# Reshaping a minibinder against a Bradyrhizobium thioredoxin domain-containing protein

Target, a thioredoxin domain-containing protein from Bradyrhizobium: MIRLVLILCALATWTPVRAADFVPSAPKEIDYVVRDRNGDGHAAAEFAARLTVLHFWASWCVPCRVELPALSALQSDLGREGVRVVAVSIDRLGWDAIDRTTSKLGVRDLELYHDRDREAAVALDVAALPTTILVDAQGREVARMRGQGEWTDPGLRRELLSFVSR

Starting minibinder: MKYKKALIKALKDLNIDADYDDLKMKELDDDDDDYEIYAFSFLNDEGFYYGYLSVDEENEIYFEVYTDDGSPAAFDNVKFKQ

Backbone model:
């Protein structure tokens, strides 16, 4: 194998996806507003859980679409453990693009919000897609991951559960 | 390629250099009704990059760029003008 990138044109699914890791940080209070389907704003406090998995994506983002089904499975599997997945799209095209994409992927159980003007992404310094922010029960960011996660991996799930303490 | 120059300009605005001759770009056969999607790659003095460019019905282009190890390097969107 000369390099994974040298076979870019040979395979339709050739992208060498390396699972990203969460980078822990000192807990930091965060504020943000995201919008529901009616355009109504919802503030950070409304998403409180033992652990909130705040996930930024877009329908035009290829690796974001690839991982969305696994994020839906994460919510289904770990919801009883106090893990709440909140998926925030930065799509300029709005809910038509979001809903078509999630429908094509068979994703039915994700809690979806919209950040059309990138207000939340800017407030949280989201500079890459996908980006996942872990928020503790006190509404503080405790870790983030830039890039695709291996959401079905037992190691990653064990790491998530280690943040659920309390 | 129709979007290649626009991509190179957008990348340069983010301080990522891509020469026209070094940038490879291929349309993906993706069953996506909202976007026309391309894969791209290039090599510059900093290393190898790859990414995706998507075009919506309003001629807005969206792109995402990764370094060799799959780490995201940048994303942005710009209006495409022919």
């Amino acid at each position: 194998m000369i390099r994974l990138v040298l076979i870019l044109c040979a395979l339709a699914t050739w992208t060498p996806v390396r699972a990203a890791d969460f980078v822990p940080s000192a807990p930091k209070e965060i504020d943000y507003v995201v919008r529901d389907r009616n355009g109504d704003g919802h503030a950070a406090a409304e998403f409180a859980a033992r652990l909130t998995v705040l996930h930024f994506w877009a329908s035009w983002c290829v690796p974001c679409r690839v991982e969305l089904p696994a994020l839906s499975a994460l919510q289904s599997d770990l919801g009883r453990e106090g893990v709440r997945v909140v998926a925030v799209s930065i799509d300029r095209l709005g809910w038509d693009a979001i809903d078509r994409t999630t429908s094509k992927l068979g994703v039915r159980d994700l809690e979806l919000y919209h950040d059309r003007d990138r207000e939340a992404a800017v407030a949280l310094d989201v500079a890459a897609l996908p980006t996942t922010i872990l928020v503790d029960a006190q509404g503080r960011e405790v870790a983030r991951m830039r890039g695709q996660g291996e959401w079905t991996d037992p190691g990653l799930r064990r790491e998530l559960l280690s943040f659920v303490s309390r | 390629m129709k979007y290649k120059k626009a991509l190179i300009k957008a990348l340069k605005d983010l301080n990522i250099d891509a020469d026209y001759d070094d940038l490879k770009m291929k349309e993906l056969d993706d069953d996506d009704d909202d976007y026309e999607i391309y894969a791209f790659s290039f090599l510059n003095d900093e290393g190898f990059y790859y990414g995706y460019l998507s075009v919506d019905e309003e001629n807005e282009i969206y792109f995402e760029v990764y370094t060799d190890d799959g780490s995201p390097a940048a994303f942005d969107n710009v209006k495409f003008k022919q």

Every structure and binding outcome here was predicted by computation, and none was measured in an experiment.

## Around target Trp60 and Arg92

The first mutant, Y35A+Y66L, replaced two binder tyrosines. Tyr35, in a loop, had hydrogen-bonded to target Ser59 and rested against Ser59 and Trp60. Tyr66, on strand 4, had covered target Pro63 and hydrogen-bonded to the Leu129 backbone. Predicted affinity fell sharply, and no reliable binding pose emerged. Losing the rings and their hydroxyls probably cost both packing and polar anchoring, though neither mutation could be blamed alone.

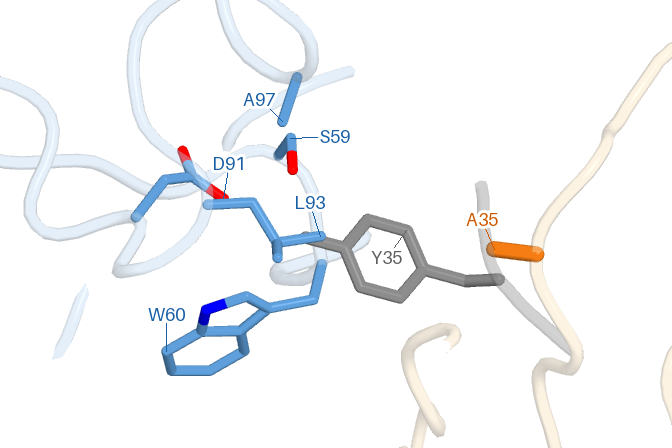
Y35A near target Ser59 and Trp60, with the old side chain gray, the new one orange and target residues blue. Each close-up shows one of several predicted models, with close polar atoms joined by dashes; some don't hold up in repeat predictions, and the text doesn't count them.

D56E+E58M altered binder Asp56 on strand 3 and Glu58 in the following loop, both salt-bridged to target Arg92. The mutant underperformed the starting design in silico by a wide margin and could not be placed with confidence. Lengthening one acid and removing the other may have upset the pairing with the arginine.

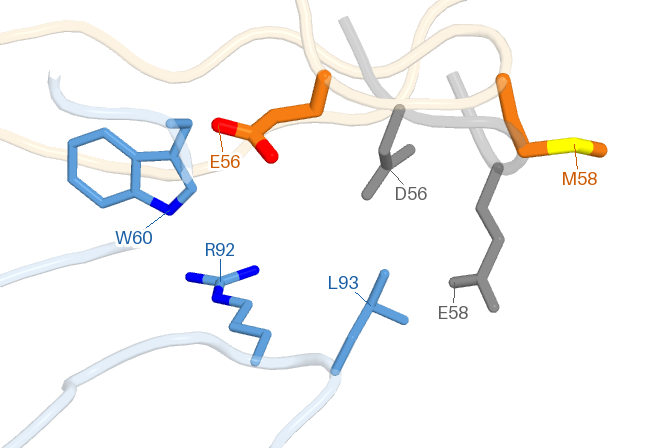
D56E+E58M beside target Trp60, Arg92 and Leu93.

D56P+D69S replaced the same partner of target Arg92, along with binder Asp69, a loop residue that grazed target Arg18. Predicted affinity fell, and the binding mode became uncertain. Proline cannot form a salt bridge and lacks the backbone NH that strands use for pairing, so it was the likelier cause.

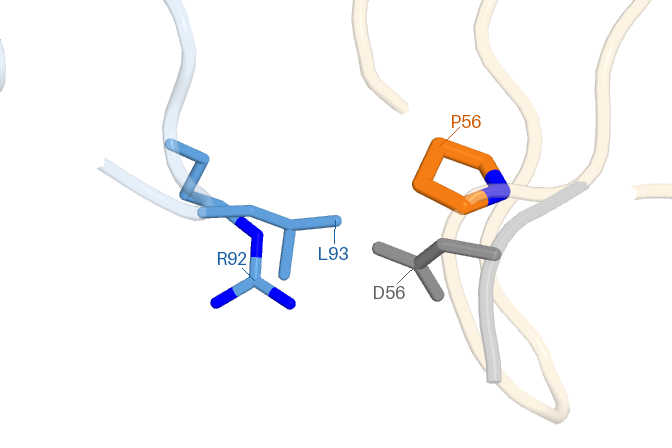
D56P overlaid on the earlier design's pose, near target Arg92 and Leu93.

In D30S+Y52W, binder Asp30 had no lasting target contact from its loop, whereas Tyr52 on strand 3 had lain against target Val62 and Pro63. This pair underperformed in silico. No dependable pose was available to show why, although the larger indole may have fitted that surface poorly.

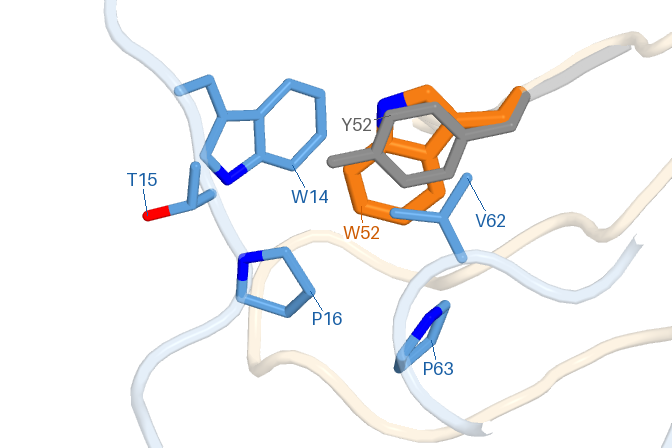
Y52W with target Trp14, Val62 and Pro63.

Y35F+Y50K removed the hydroxyl from binder Tyr35, the hydrogen-bond partner of target Ser59, and replaced binder Tyr50 on strand 3, which skimmed target Thr15 and Pro16. Predicted affinity was essentially unchanged, so neither mutation was kept. Phe35 still rested on target Ser59 and Trp60, while binder Lys50 and Tyr52 picked up target Trp14. At this stage, the ring at position 35 seemed more important than its hydroxyl.

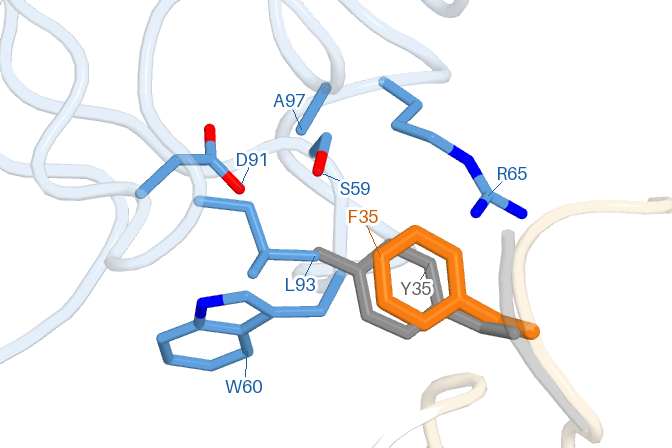
Y35F next to target Ser59, Trp60 and Asp91.

D56E+D68H lengthened the binder acid facing target Arg92 and changed binder Asp68, a loop residue without a regular partner. A steep fall in predicted affinity followed, with no well-defined complex. Since both mutants containing D56E had fared similarly, suspicion fell on glutamate's extra methylene.

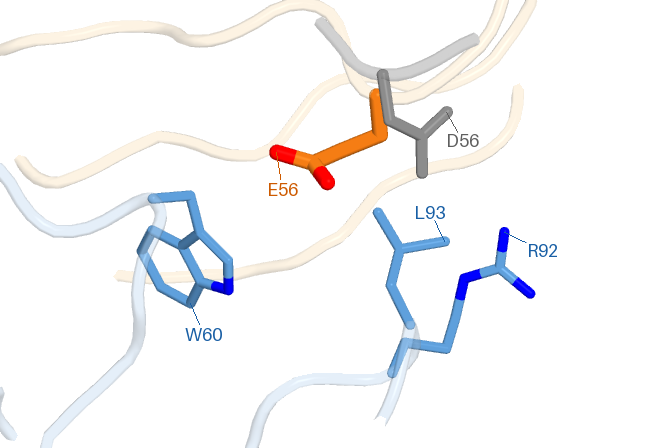
D56E superimposed on the earlier design's pose, with target Trp60, Arg92 and Leu93.

## The target's Trp60 to Pro63 segment and its flanks

Y62N+Y66D put small polar residues on binder strand 4. Tyr62 had leaned on target Trp60 and hydrogen-bonded to Arg92, while binder Tyr66 had engaged target Pro63 and the Leu129 backbone. The mutant underperformed in silico, and its placement was unresolved. Asparagine and aspartate probably lacked the reach and nonpolar surface of the rings.

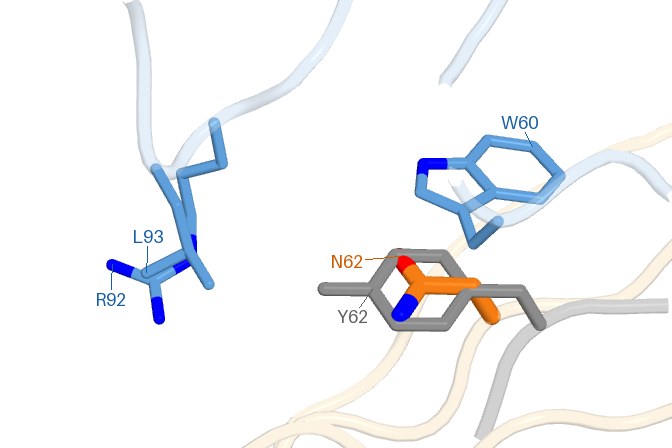
Y62N facing target Trp60, Arg92 and Leu93.

I37F+E64L changed binder Ile37 on strand 2, which only brushed target Val62 and Arg65, and binder Glu64 on strand 4, which touched target Cys61 and Pro63 and hydrogen-bonded to the Val62 backbone. Predicted affinity rose sharply, making this the running best.

Phe37 now pressed against target Trp60, Val62 and Arg65, and binder Leu64 against target Trp60, Cys61 and Pro63. Binder Ser54 also gained packing with target Trp60, and binder Asp30 paired with target Lys104, while binder Pro72 lost target Gly147. This largely nonpolar segment probably favored a hydrophobic cover over a carboxylate, which is costly to strip of water, but the mutations were not tested separately.

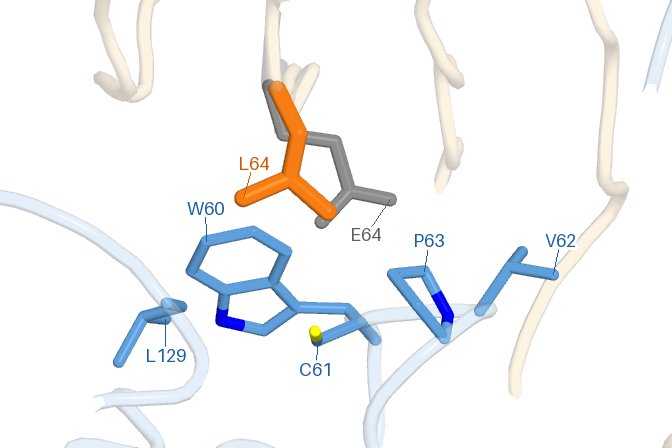
E64L against target Trp60, Cys61, Val62 and Pro63.

On that background came Y35F+L64F. Binder Tyr35 now hydrogen-bonded to target Ser59 and Asp91 and also touched Trp60 and Leu93, while binder Leu64 covered target Trp60, Cys61 and Pro63. The mutant underperformed the running best heavily in silico. Phe64 kept leucine's partners, but Phe35 lost the hydrogen bonds and target Leu93. Binder Tyr66 left target Pro63, and binder Lys79 approached the like-charged target Arg92. Crowding by Phe64 was plausible, although the previously dispensable hydroxyl might have mattered more here.

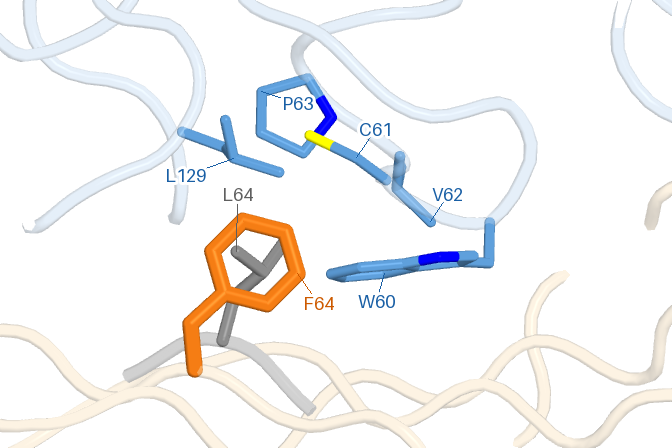
L64F among target Trp60, Cys61, Pro63 and Leu129.

A39T+E60Q involved binder Ala39 on strand 2, which touched target Trp14, and binder Glu60 on strand 4, which lay along target Arg92. Predicted affinity held about level, and the running best stayed. Thr39 made no persistent contact, while Gln60 lay along the arginine as before. Neither the alanine contact nor that negative charge appeared essential.

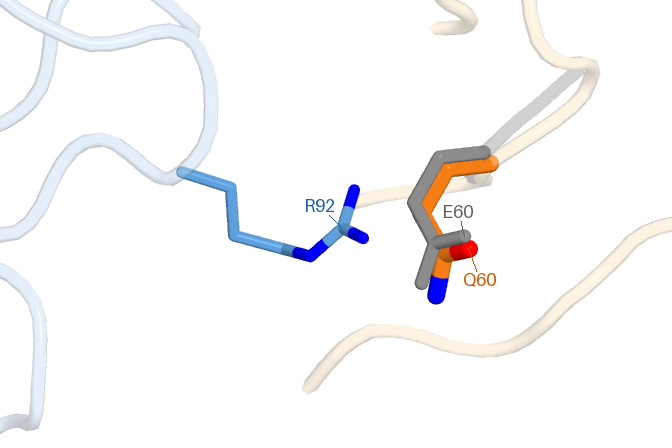
E60Q alongside target Arg92.

F40R+L64W replaced binder Phe40, a strand 2 residue with no consistent target contact, and the leucine over target Trp60, Cys61 and Pro63. Predicted affinity fell a long way, leaving no trustworthy pose. Together with L64F, this suggested a size limit at position 64, though Arg40 might also have disturbed the binder's fold.

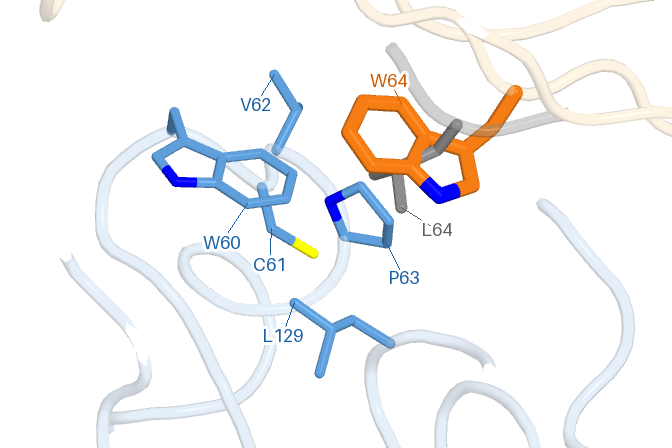
L64W near target Trp60, Cys61, Pro63 and Leu129.

## Binder loops facing target Arg146 and Val62

S71T+P72A changed neighbors in a binder loop. Ser71 had no stable partner, and Pro72 sat against target Ala128 and Arg146. The mutant outperformed the running best in silico, and both mutations were carried forward. Ala72 retained that packing and added a backbone-to-backbone hydrogen bond with target Arg146, which binder Thr71 lightly touched. Binder Phe48 gained target Ile7, while binder Leu64 lost target Pro63. Removing proline frees a backbone NH and relaxes the chain, which may have allowed the new bond.

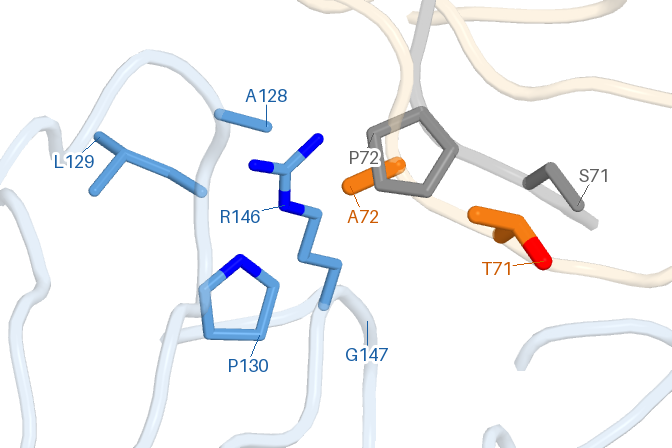
S71T+P72A beside target Ala128, Arg146 and Gly147.

Next came D30I+A73V. Binder Asp30 by then had no steady hold on the target, and binder Ala73 on strand 5 just reached target Ala127 and Ala128. Predicted affinity rose, and this mutant became the running best. Ile30 settled onto target Val62, while binder Val73 remained marginal. Binder Asp31 took over the salt bridge to target Lys104 from binder Asp32, and binder Asp33 and Asp34 gained target Arg100 and Leu93, respectively. The contacts pointed to extra hydrophobic cover and a resettled loop, without excluding a contribution from Val73.

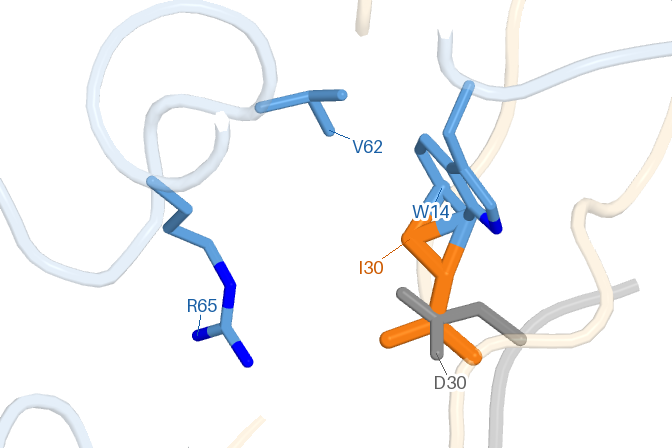
D30I with target Trp14, Val62 and Arg65.

## The binder's acidic loop and central strands

D34S+Y62F altered binder Asp34, which was salt-bridged to target Arg100 and touched Leu93 and Ala97, and binder Tyr62, which rested on target Trp60 and Arg92. The mutant roughly matched the running best in silico and was not retained. Ser34 hydrogen-bonded to target Arg100, and binder Phe62 kept target Trp60. Binder Tyr35 lost target Asp91 and Leu93, but binder Asp32 gained packing with target Arg65 and Lys104. Gains and losses may have balanced.

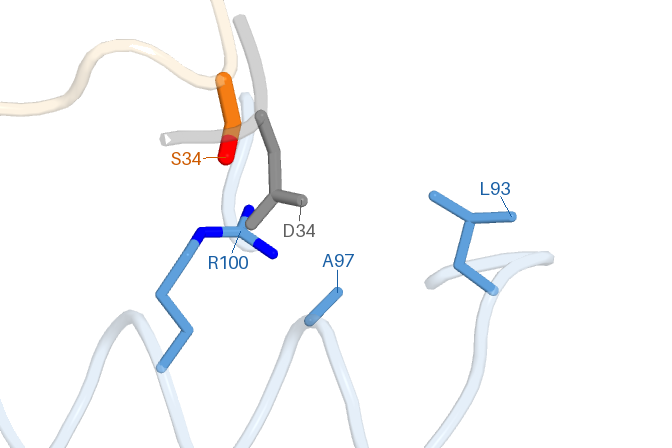
D34S near target Leu93, Ala97 and Arg100.

L28W+D31R enlarged binder Leu28, a loop residue against target Trp14, and reversed the charge of binder Asp31, the partner of target Lys104. Predicted affinity fell. Trp28 still met target Trp14, but binder Arg31 found no lasting partner. Although binder Asp32 reclaimed the lysine, Asp33 and Asp34 lost their packing against the target. A positive charge probably suited this basic target helix poorly, though the bulkier Trp28 could also have shifted the loop.

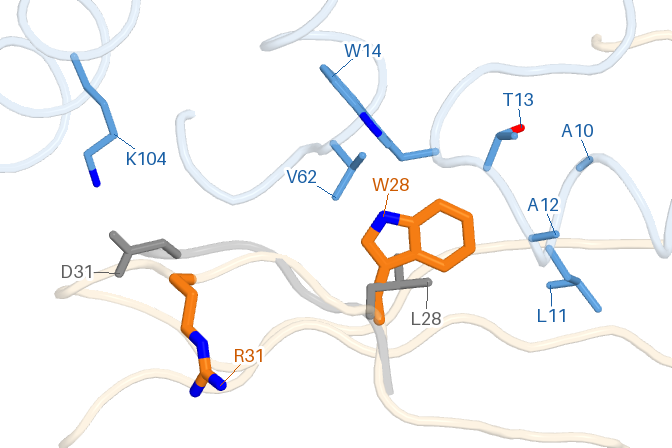
L28W+D31R with target Trp14, Val62 and Lys104.

Y62H+Y66W exchanged the binder rings lying against target Trp60 and Arg92 (position 62) and target Pro63 and Leu129 (position 66). In silico, the mutant underperformed badly. His62 kept only target Trp60, whereas binder Trp66 preserved both the packing and the backbone hydrogen bond. Binder Asp31 lost its salt bridge to target Lys104, and binder Asn77 its hydrogen bond to target Arg118. The smaller, more polar histidine may have covered the target tryptophan poorly, but the contacts did not fully explain so large a fall.

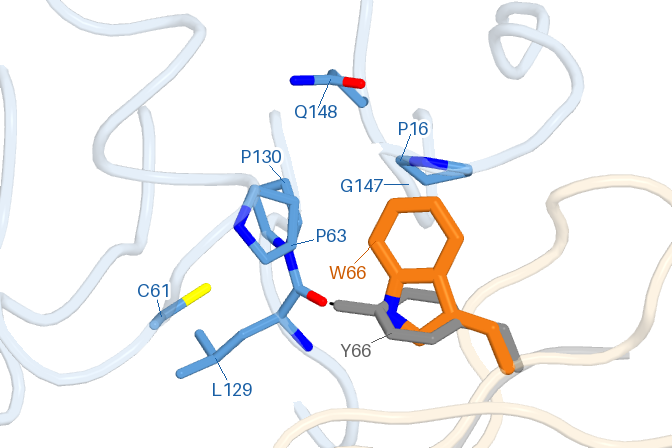
Y66W next to target Pro63, Leu129 and Pro130.

D34E+D56E lengthened the binder aspartates salt-bridged to target Arg100 and Arg92, respectively. Predicted affinity fell, leaving the running best in place. Both bridges survived and both glutamates touched target Leu93, but Glu34 lost target Ala97. Binder Asp31, Asp33 and Tyr35 also lost their links to target Lys104, Arg100 and Asp91, respectively. Accommodating the longer acids may have displaced their neighbors.

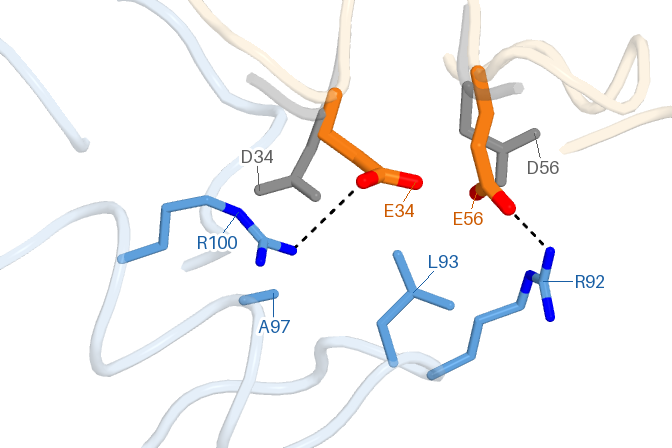
D34E+D56E beside target Arg92, Leu93, Ala97 and Arg100.

## The whole interface

The best design carried D30I+I37F+E64L+S71T+P72A+A73V and far outperformed the starting design in silico.

Its sequence: MKYKKALIKALKDLNIDADYDDLKMKELDIDDDDYEFYAFSFLNDEGFYYGYLSVDEENEIYFLVYTDDGTAVAFDNVKFKQ

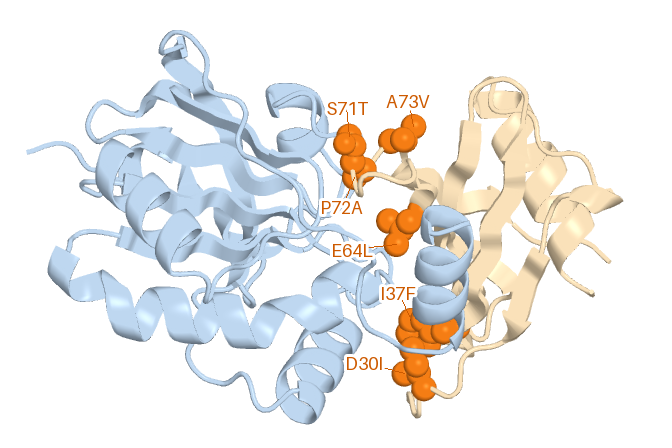
The whole final complex, with the target pale blue, the binder pale orange and side chains that differ from the start as orange spheres.

The predictions favored a close-fitting hydrophobic cover over target Trp60 to Pro63. The binder supplied it through Ile30, Leu64 and six-membered aromatic rings at positions 35, 37, 52, 62 and 66. Binder Phe75, never mutated, extended the cover from target Trp60 toward Ile90 and Ala127 to Leu129.

Around that center, the favored design used short acids, with binder Asp31, Asp34 and Asp56 meeting target Lys104, Arg100 and Arg92, although serine appeared tolerable at position 34. It also hydrogen-bonded to the target backbone through binder Ser54, Tyr66 and Phe75, and through Ala72 in place of proline.

The predictions argued against large aromatics at binder position 64, glutamate or proline at 56, a positive charge at 31, small or polar replacements for the central rings, and tryptophan at 52 or 66. Because the mutations came in pairs, each of these preferences remained an inference.